# Minibinder variants against a bacterial heptose phosphatase

A loop tryptophan is the most distinctive residue of this site on bacterial D,D-heptose 1,7-bisphosphate phosphatase. The site's loops also present a proline, a tyrosine, several aliphatic side chains and two glutamates. All structures and binding effects described here were computed, not measured.

Target sequence: MRAIFLDKDGTLVENVPYNVNPALIELTWQAGQGLQLLKQLGYALIVVTNQPGVARGLFTEGALGPVEHRIAERLAQYGVTLDGFYYCPHSPDGVVGRYAIRCTCRKPMPGMLLRAAREHGIELAQSWMIGDILHDVEAGRRAGCRTVLIDNGNETEWKLSSLRAPHFTAPDLHAAASLIAEADAVQHSGAATT

Starting binder, 87 residues: GVKEIIKKLVFYFFLVKRIIRKGLKLVEKGKFDKEEVEELIKQAKEGKQKFYDLMIALPYEVEEKFQEAFVELARGLRKLREEFAAQ

Folding the sequences together gives this model.
């Protein structure tokens, strides 16, 4: 099974820092249309999001349920369903003891992608990570995915390296989906069919 | 300072709303220069980003008060872009 791993804030929904108020959930421009195309290509859709607000004591893990539900409601208007929703509640700078740790799931570490791959039977080399900062690109590359950076102005630290170089850059999710569709078409023509 | 950042936030909020309103009015009339609306969309996107950058520079307690304003800008820009694309 192939998947699209999606960052949440700034990629799927407008970035409102530490937001757990469902009323403030707003899909980004062309997100619904982009995810429709990716579903039509046969990809599973998996959200992977850092939520250090839990570690910082700003909200509990339980507050993320209504957020996930609201995103699902918005996507349902496009006939789209998510196949998974993974979050990392950790931050070493947190104030809530059990979450104030260094972990392998907080992006740019790949732990959420690797867990989703085990649980859903995902072929990571045939999968993509889409996010709006280079930490997302790095998490995807460390997991063995191809990557698309959404260039919306949110990345402010342009320290490039082999793990932080995206395969594509796009202005929104629909443009990202189109680039993935084009890449699939090329791979089809060059496949080792034997 | 915080007071100066807030003054800029209020400025960009009303600037971006005015740009969006102008674009919507042009699209509603149905006789518009596409390049003019595209430029308004570009300016609104830039203004929204400046609003965001200023907002996150505030202490969290103060920043929180501007989150609804930011979402209002995002919704307005989406509406303009959707109506323009429907032409």
């Amino acid at each position: 099974m192939r998947a699209i791993f999606l960052d949440k804030d700034g990629t799927l929904v407008e970035n409102v820092p530490y937001n757990v108020n469902p009323a403030l959930i707003e899909l980004t421009w062309q997100a619904g249309q982009g995810l429709q195309l990716l579903k039509q290509l046969g990809y599973a859709l998996i959200v992977v999001t850092n939520q250090p607000g839990v570690a910082r004591g700003l909200f509990t893990e339980g507050a993320l349920g209504p957020v996930e539900h609201r995103i699902a409601e918005r996507l349902a208007q496009y006939g789209v369903t998510l196949d998974g929703f993974y979050y990392c509640p950790h931050s070493p700078d947190g104030v809530v003891g059990r979450y104030a740790i260094r972990c392998t799931c907080r992006k740019p570490m790949p732990g959420m992608l690797l867990r989703a791959a085990r649980e859903h039977g995902i072929e990571l080399a045939q999968s993509w990570m889409i996010g709006d900062i280079l930490h997302d690109v790095e998490a995807g590359r460390r997991a063995g995915c191809r990557t698309v950076l959404i260039d919306n102005g949110n990345e402010t630290e342009w320290k490039l390296s082999s793990l932080r170089a995206p395969h594509f850059t796009a202005p929104d999710l629909h443009a990202a989906a189109s680039l993935i569709a084009e890449a699939d078409a090329v791979q089809h023509s060059g496949a080792a069919t034997t | 300072g915080v007071k100066e950042i807030i003054k800029k936030l209020v400025f960009y909020f009303f600037l971006v709303k005015r740009i969006i309103r102008k674009g919507l009015k042009l699209v509603e009339k149905g006789k518009f220069d596409k390049e003019e609306v595209e430029e308004l969309i570009k300016q609104a996107k830039e203004g929204k980003q400046k609003f965001y950058d200023l907002m996150i520079a505030l202490p969290y307690e103060v920043e929180e008060k501007f989150q609804e304003a930011f979402v209002e800008l995002a919704r307005g820009l989406r509406k303009l872009r959707e109506e323009f694309a429907a032409q």

The binder met the site with helices 2 and 3. Each variant was made from the best design so far, called the working design, and compared with it. Residues belong to the binder unless marked as the target's.

## 1. Val71Tyr

With Val71Tyr, predicted binding deteriorated sharply. Val71, on helix 3, had rested against target Leu24, and the variant had no reliable bound model. The aromatic ring was probably too large for that space.

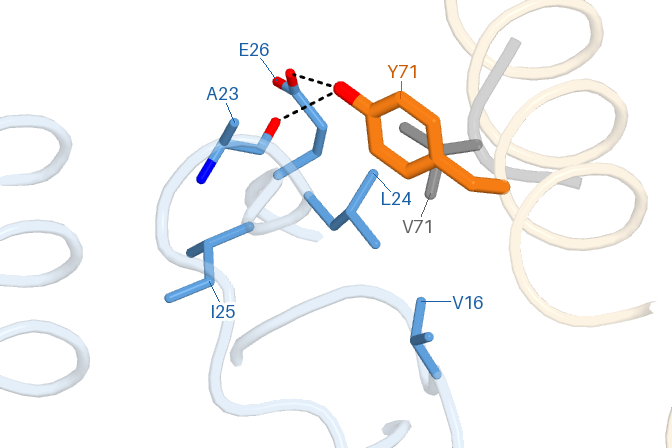
Val71Tyr, with the old side chain in gray, the new one in orange, and target Val16, Ala23, Leu24, Ile25 and Glu26 in blue. Each close-up shows one of several predicted models, with close polar atoms joined by dashes; only those that persist from model to model count as bonds in the text.

## 2. Gln67Val

Gln67Val was predicted to leave the binder far less able to bind. Gln67, on helix 3, had touched target Val16 and hydrogen-bonded to the backbone of target Pro17. Valine kept only the Val16 contact, suggesting that the amide's hydrogen bond mattered.

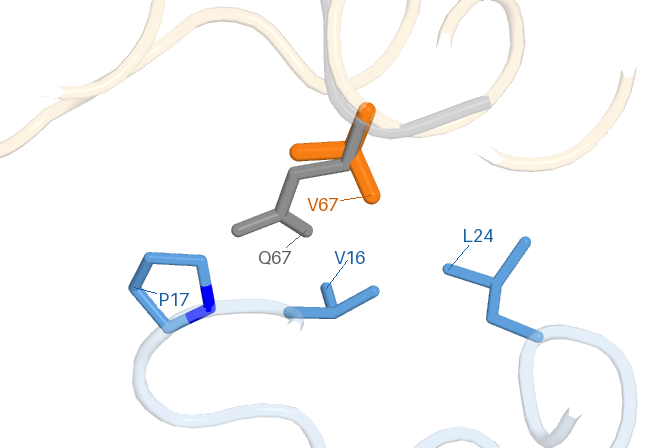
Gln67Val beside target Val16, Pro17 and Leu24.

## 3. Glu82Tyr

The computed effect of Glu82Tyr on binding was detrimental. Both side chains lay against target Trp29 from helix 3, so the contacts did not explain the loss.

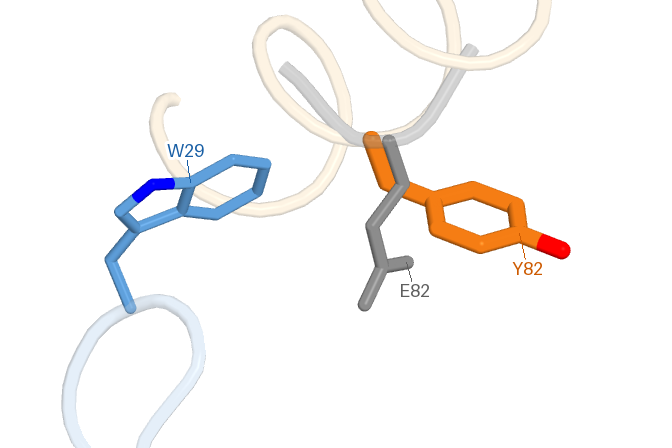
Glu82Tyr beside target Trp29.

## 4. Phe70Arg

With Phe70Arg in place, modelled engagement of the target was far worse. Phe70, on helix 3, had only grazed target Glu14, Asn15 and Val16, yet the variant could not be placed with confidence. A charge may have been poorly tolerated where the nonpolar ring had sat.

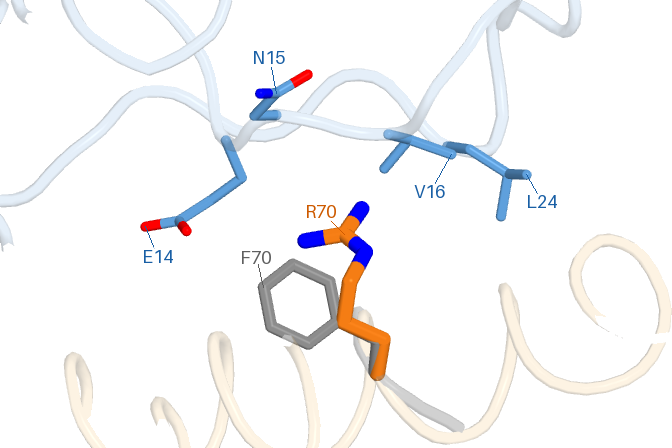
Phe70Arg laid onto the earlier design's pose, with target Glu14, Asn15, Val16 and Leu24.

## 5. Lys48His

Under Lys48His, predicted affinity fell steeply. Lys48, on helix 2, had formed a salt bridge with target Glu14, and no dependable complex emerged with histidine. Being shorter and mostly uncharged, histidine probably could not sustain that pairing.

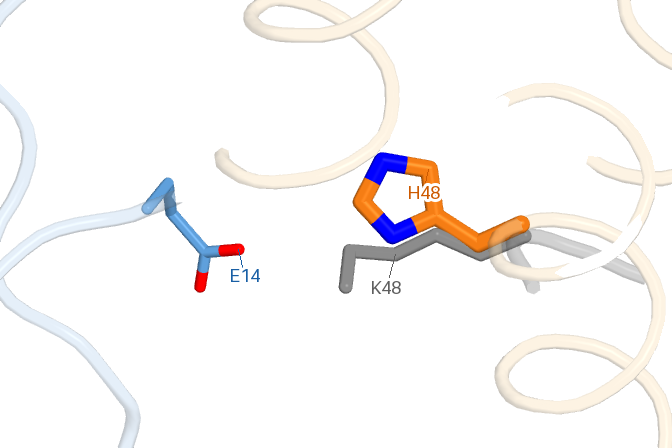
Lys48His beside target Glu14.

## 6. Lys48Ser

The Lys48Ser variant was expected to bind much more loosely. Its position on the target was also uncertain. Serine has neither lysine's reach nor its charge, which again pointed to the salt bridge with target Glu14.

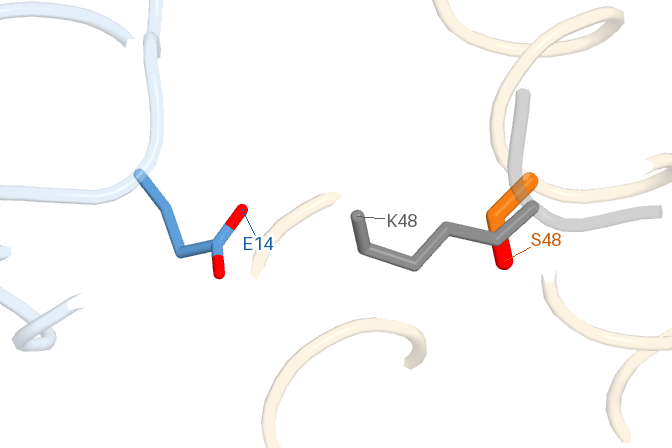
Lys48Ser beside target Glu14.

## 7. Met55Arg, Gln67Arg and Arg81Gln

With Met55Arg, Gln67Arg and Arg81Gln, computed binding deteriorated greatly. Met55, on helix 2, had brushed target Pro17, Gln67 had bonded to that proline's backbone, and Arg81 had leaned on target Trp29. No reliable arrangement replaced these contacts. Losing Gln67 was a plausible cause, though the changes were not separated.

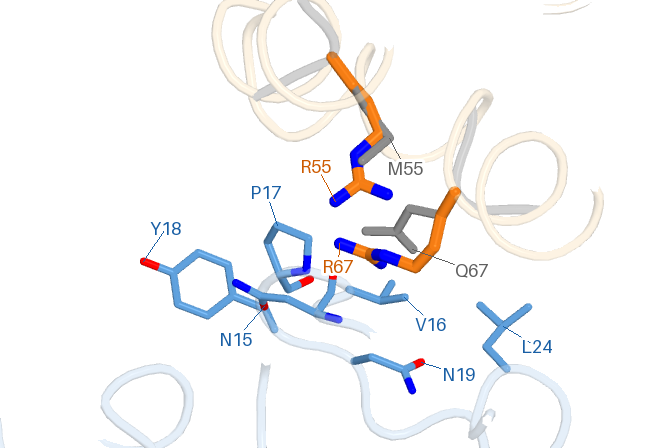
Gln67Arg and Met55Arg laid onto the earlier design's pose, with target Asn15 through Asn19 and Leu24.

## 8. Glu63Asp

Glu63Asp was predicted to leave the binder far better able to bind, and this variant became the working design. Glu63, on helix 3, had touched target Pro17, whereas aspartate made no lasting target contact.

The gains lay elsewhere. Met55 and Ile56 settled onto target Pro17 and Glu64 hydrogen-bonded to target Asn21, although Tyr60 left target Tyr18. Since the charge was unchanged, shortening the side chain may have let helix 2 close over the proline's nonpolar ring.

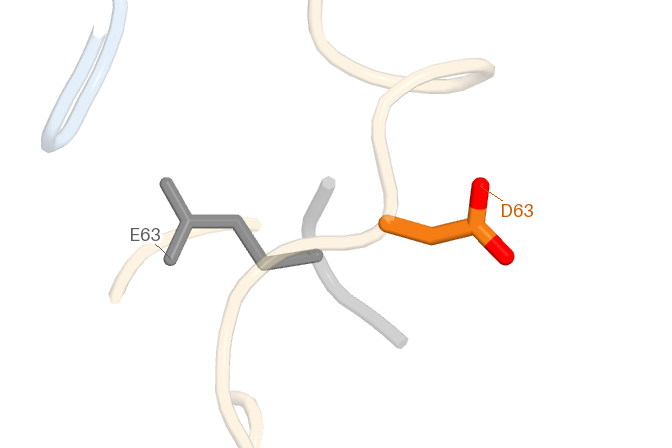
Glu63Asp, with the old binder laid onto the new pose and no target residue close enough to draw.

## 9. Gln67Tyr, Arg78Met and Arg81Ile

The modelled effect of Gln67Tyr, Arg78Met and Arg81Ile on binding was strongly detrimental. Gln67 and Arg78 had hydrogen-bonded to the target backbone at Pro17 and Leu27, respectively, while Arg81 had touched target Trp29. The variant gave no trustworthy complex. This fitted a need for glutamine at position 67 without isolating it.

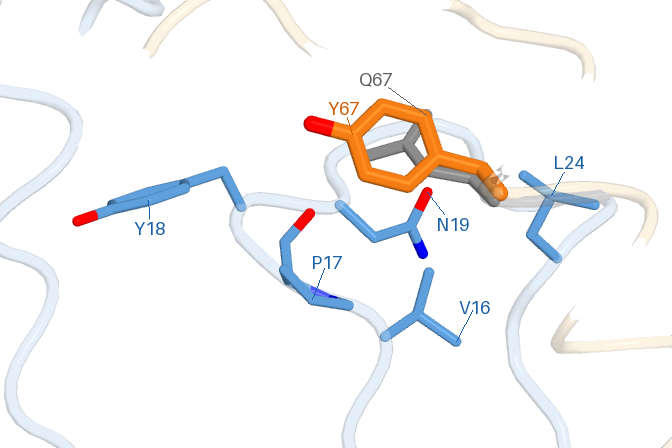
Gln67Tyr laid onto the earlier design's pose, with target Val16 through Asn19 and Leu24.

## 10. Val71Asp, Arg75Asn and Glu82Tyr

With Val71Asp, Arg75Asn and Glu82Tyr in place, predicted engagement was far worse. The bound geometry was uncertain, and each change may have contributed. Aspartate put a charge where Val71 had met target Leu24. Asparagine lacked the length and charge with which Arg75 had reached the backbone of target Ala23 and paired with target Glu26. Glu82Tyr, by target Trp29, had already been unfavorable alone.

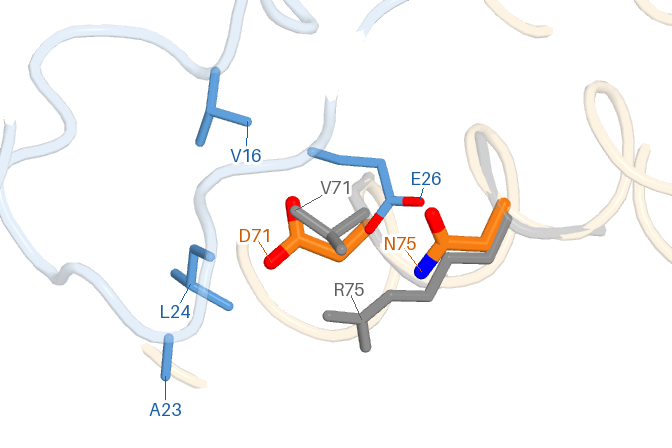
Val71Asp and Arg75Asn laid onto the earlier design's pose, with target Val16, Ala23, Leu24 and Glu26.

## 11. Tyr52His

Under Tyr52His, computed affinity went up, and the change joined Glu63Asp in the working design. On helix 2, histidine kept tyrosine's hydrogen bond to target Asn15 and its packing against target Asn15 and Pro17. The smaller polar ring may have fitted more comfortably, but the contacts alone did not explain the gain.

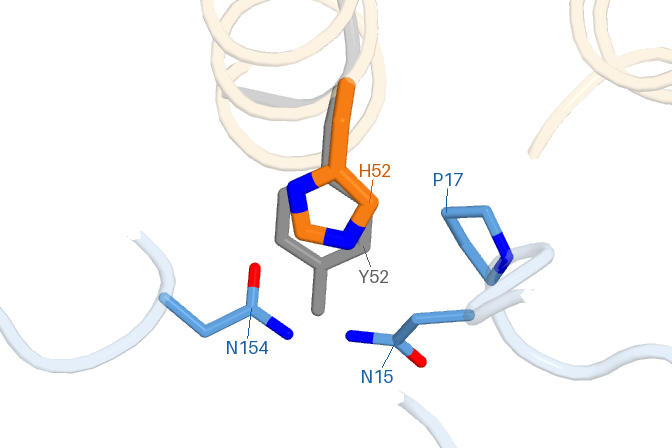
Tyr52His beside target Asn15, Pro17 and Asn154.

## 12. Glu64Gln, Glu68Asp and Glu82Gln

The variant carrying Glu64Gln, Glu68Asp and Glu82Gln was expected to bind more loosely. Along helix 3, position 64 lost its hydrogen bond to target Asn21, the shorter Asp68 scarcely reached target Leu24, and Gln82 stayed against target Trp29. Either weakened contact, or the altered charge, could have been responsible.

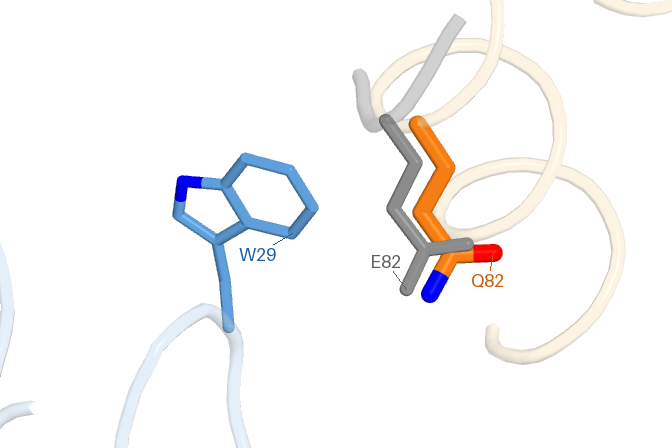
Glu82Gln beside target Trp29.

## 13. Asp63Ala, Glu64Ile and Ala74Val

With Asp63Ala, Glu64Ile and Ala74Val, predicted binding improved, and all three entered the working design. Ala63 and Ile64 both met target Tyr18, while the hydrogen bond from position 64 to target Asn21 disappeared. Val74 kept alanine's contact with target Glu14 and also reached target Glu26.

Tyr60 returned to target Tyr18 and hydrogen-bonded to the backbone of target Leu58. Val71 traded a contact with target Glu26 for one with target Val16, and Gln49 left target Gly153. Nonpolar cover around the target's tyrosine ring plausibly helped, but no single change could be credited.

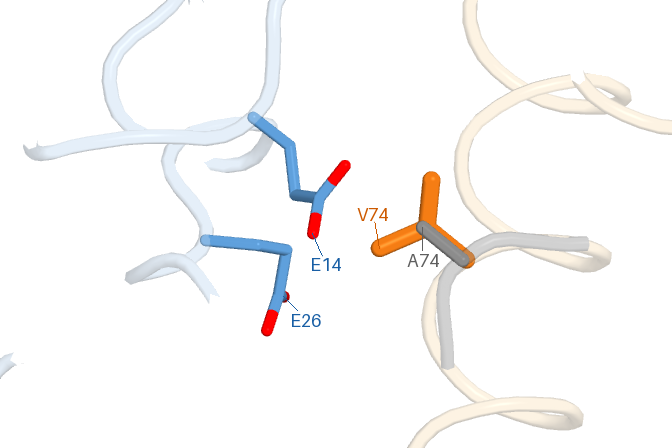
Ala74Val beside target Glu14 and Glu26.

## 14. Met55Arg, Gln67Phe and Arg78Asp

Met55Arg, Gln67Phe and Arg78Asp were predicted to leave the binder far less able to bind. No convincing complex emerged. Arginine brought a charge where Met55 had covered target Pro17, and phenylalanine could not supply Gln67's hydrogen bond. Aspartate replaced the arginine bonded to target Leu27 and might have repelled target Glu26. Their separate effects remained unknown.

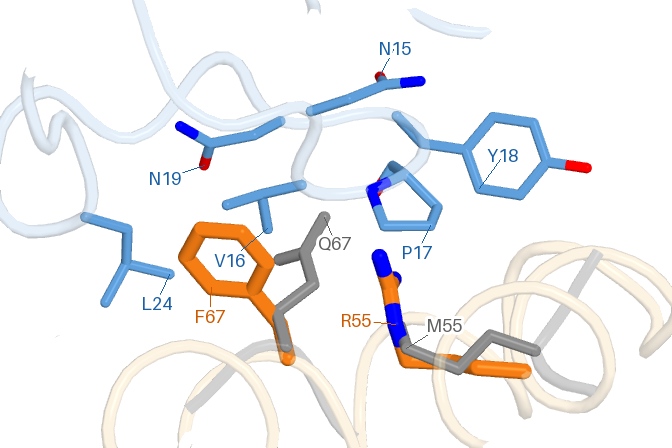
Gln67Phe and Met55Arg laid onto the earlier design's pose, with target Asn15 through Asn19 and Leu24.

## 15. Arg78Leu

The computed effect of Arg78Leu on binding was roughly neutral, and the working design kept arginine. Leucine gave up the hydrogen bond to the backbone of target Leu27 but lay against target Trp29, as did Ala85. The new nonpolar packing may have offset the lost bond.

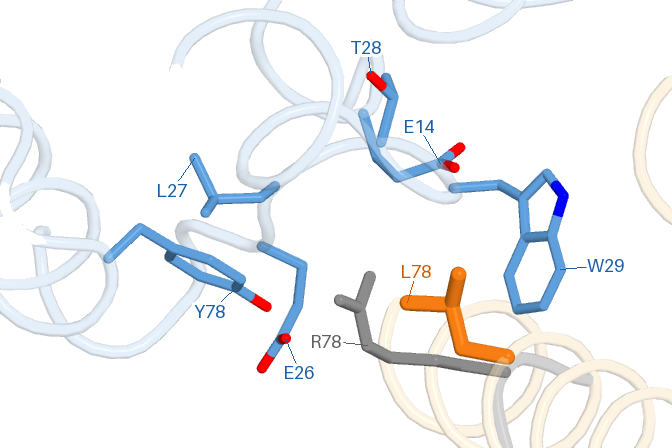
Arg78Leu with the target's Glu14, Glu26, Leu27, Thr28, Trp29 and Tyr78.

## 16. Tyr60Leu, Arg75Val and Arg78Pro

With Tyr60Leu, Arg75Val and Arg78Pro in place, modelled engagement was far worse. Leu60 still touched target Tyr18 and Leu58 but lost the backbone hydrogen bond. Val75 touched target Glu26 without the salt bridge or the bond to target Ala23. Pro78 exchanged the bond to target Leu27 for contact with target Trp29. Ile64 also left target Tyr18, while Gln49 regained target Gly153. The lost polar contacts and a proline within helix 3 were both plausible causes.

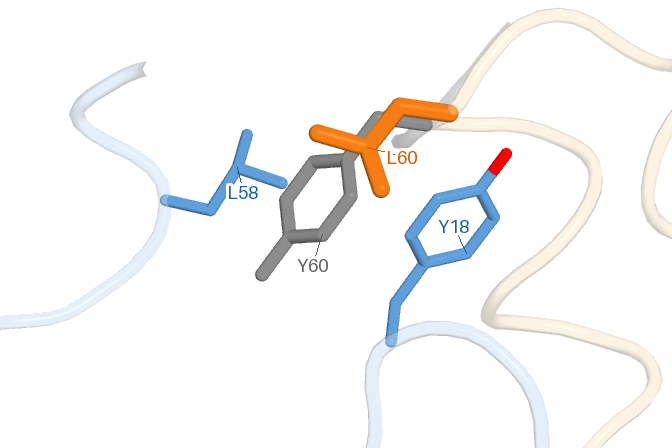
Tyr60Leu beside target Tyr18 and Leu58.

## 17. Val2Ile

Under Val2Ile, predicted affinity held about steady, and the change was not kept. Neither side chain at this helix 1 position made a persistent contact with the target, which probably explained the indifference.

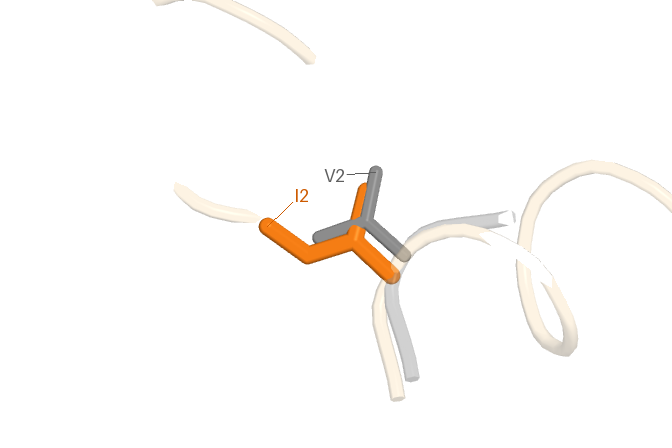
Val2Ile, with no target residue close enough to draw.

## The best design and what the target favors

The best design was variant 13, which differed from the start by Tyr52His, Glu63Ala, Glu64Ile and Ala74Val. It was predicted to bind far better than the start, with a confidently modelled interface.

Final sequence: GVKEIIKKLVFYFFLVKRIIRKGLKLVEKGKFDKEEVEELIKQAKEGKQKFHDLMIALPYEVAIKFQEAFVELVRGLRKLREEFAAQ

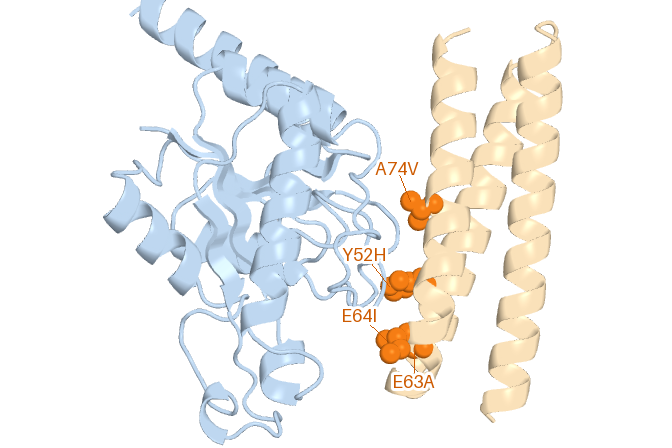
The whole final complex, with the target in pale blue, the binder in pale orange and the side chains that differ from the start as orange spheres.

The predictions favored a few polar anchors amid close nonpolar packing. The best-supported anchors were Lys48, a long positive side chain opposite target Glu14, and Gln67, an amide reaching the backbone of target Pro17. Histidine was preferred to tyrosine at position 52, beside target Asn15. Arg75 at target Glu26 and Tyr60 at target Leu58 also looked worth keeping, though they were changed only in combinations.

For packing, the predictions favored compact Val71 on target Leu24 and Phe70 beside target Val16. They also favored a short side chain at position 63, with Met55 and Ile56 covering target Pro17, and, as a group, Ala63, Ile64 and Val74. Position 78 accepted arginine or leucine. The changes to avoid were replacing Lys48 or Gln67, putting arginine at 70 or tyrosine at 71 or 82 and, less certainly, placing a charge at 55 or 71 or a proline in helix 3.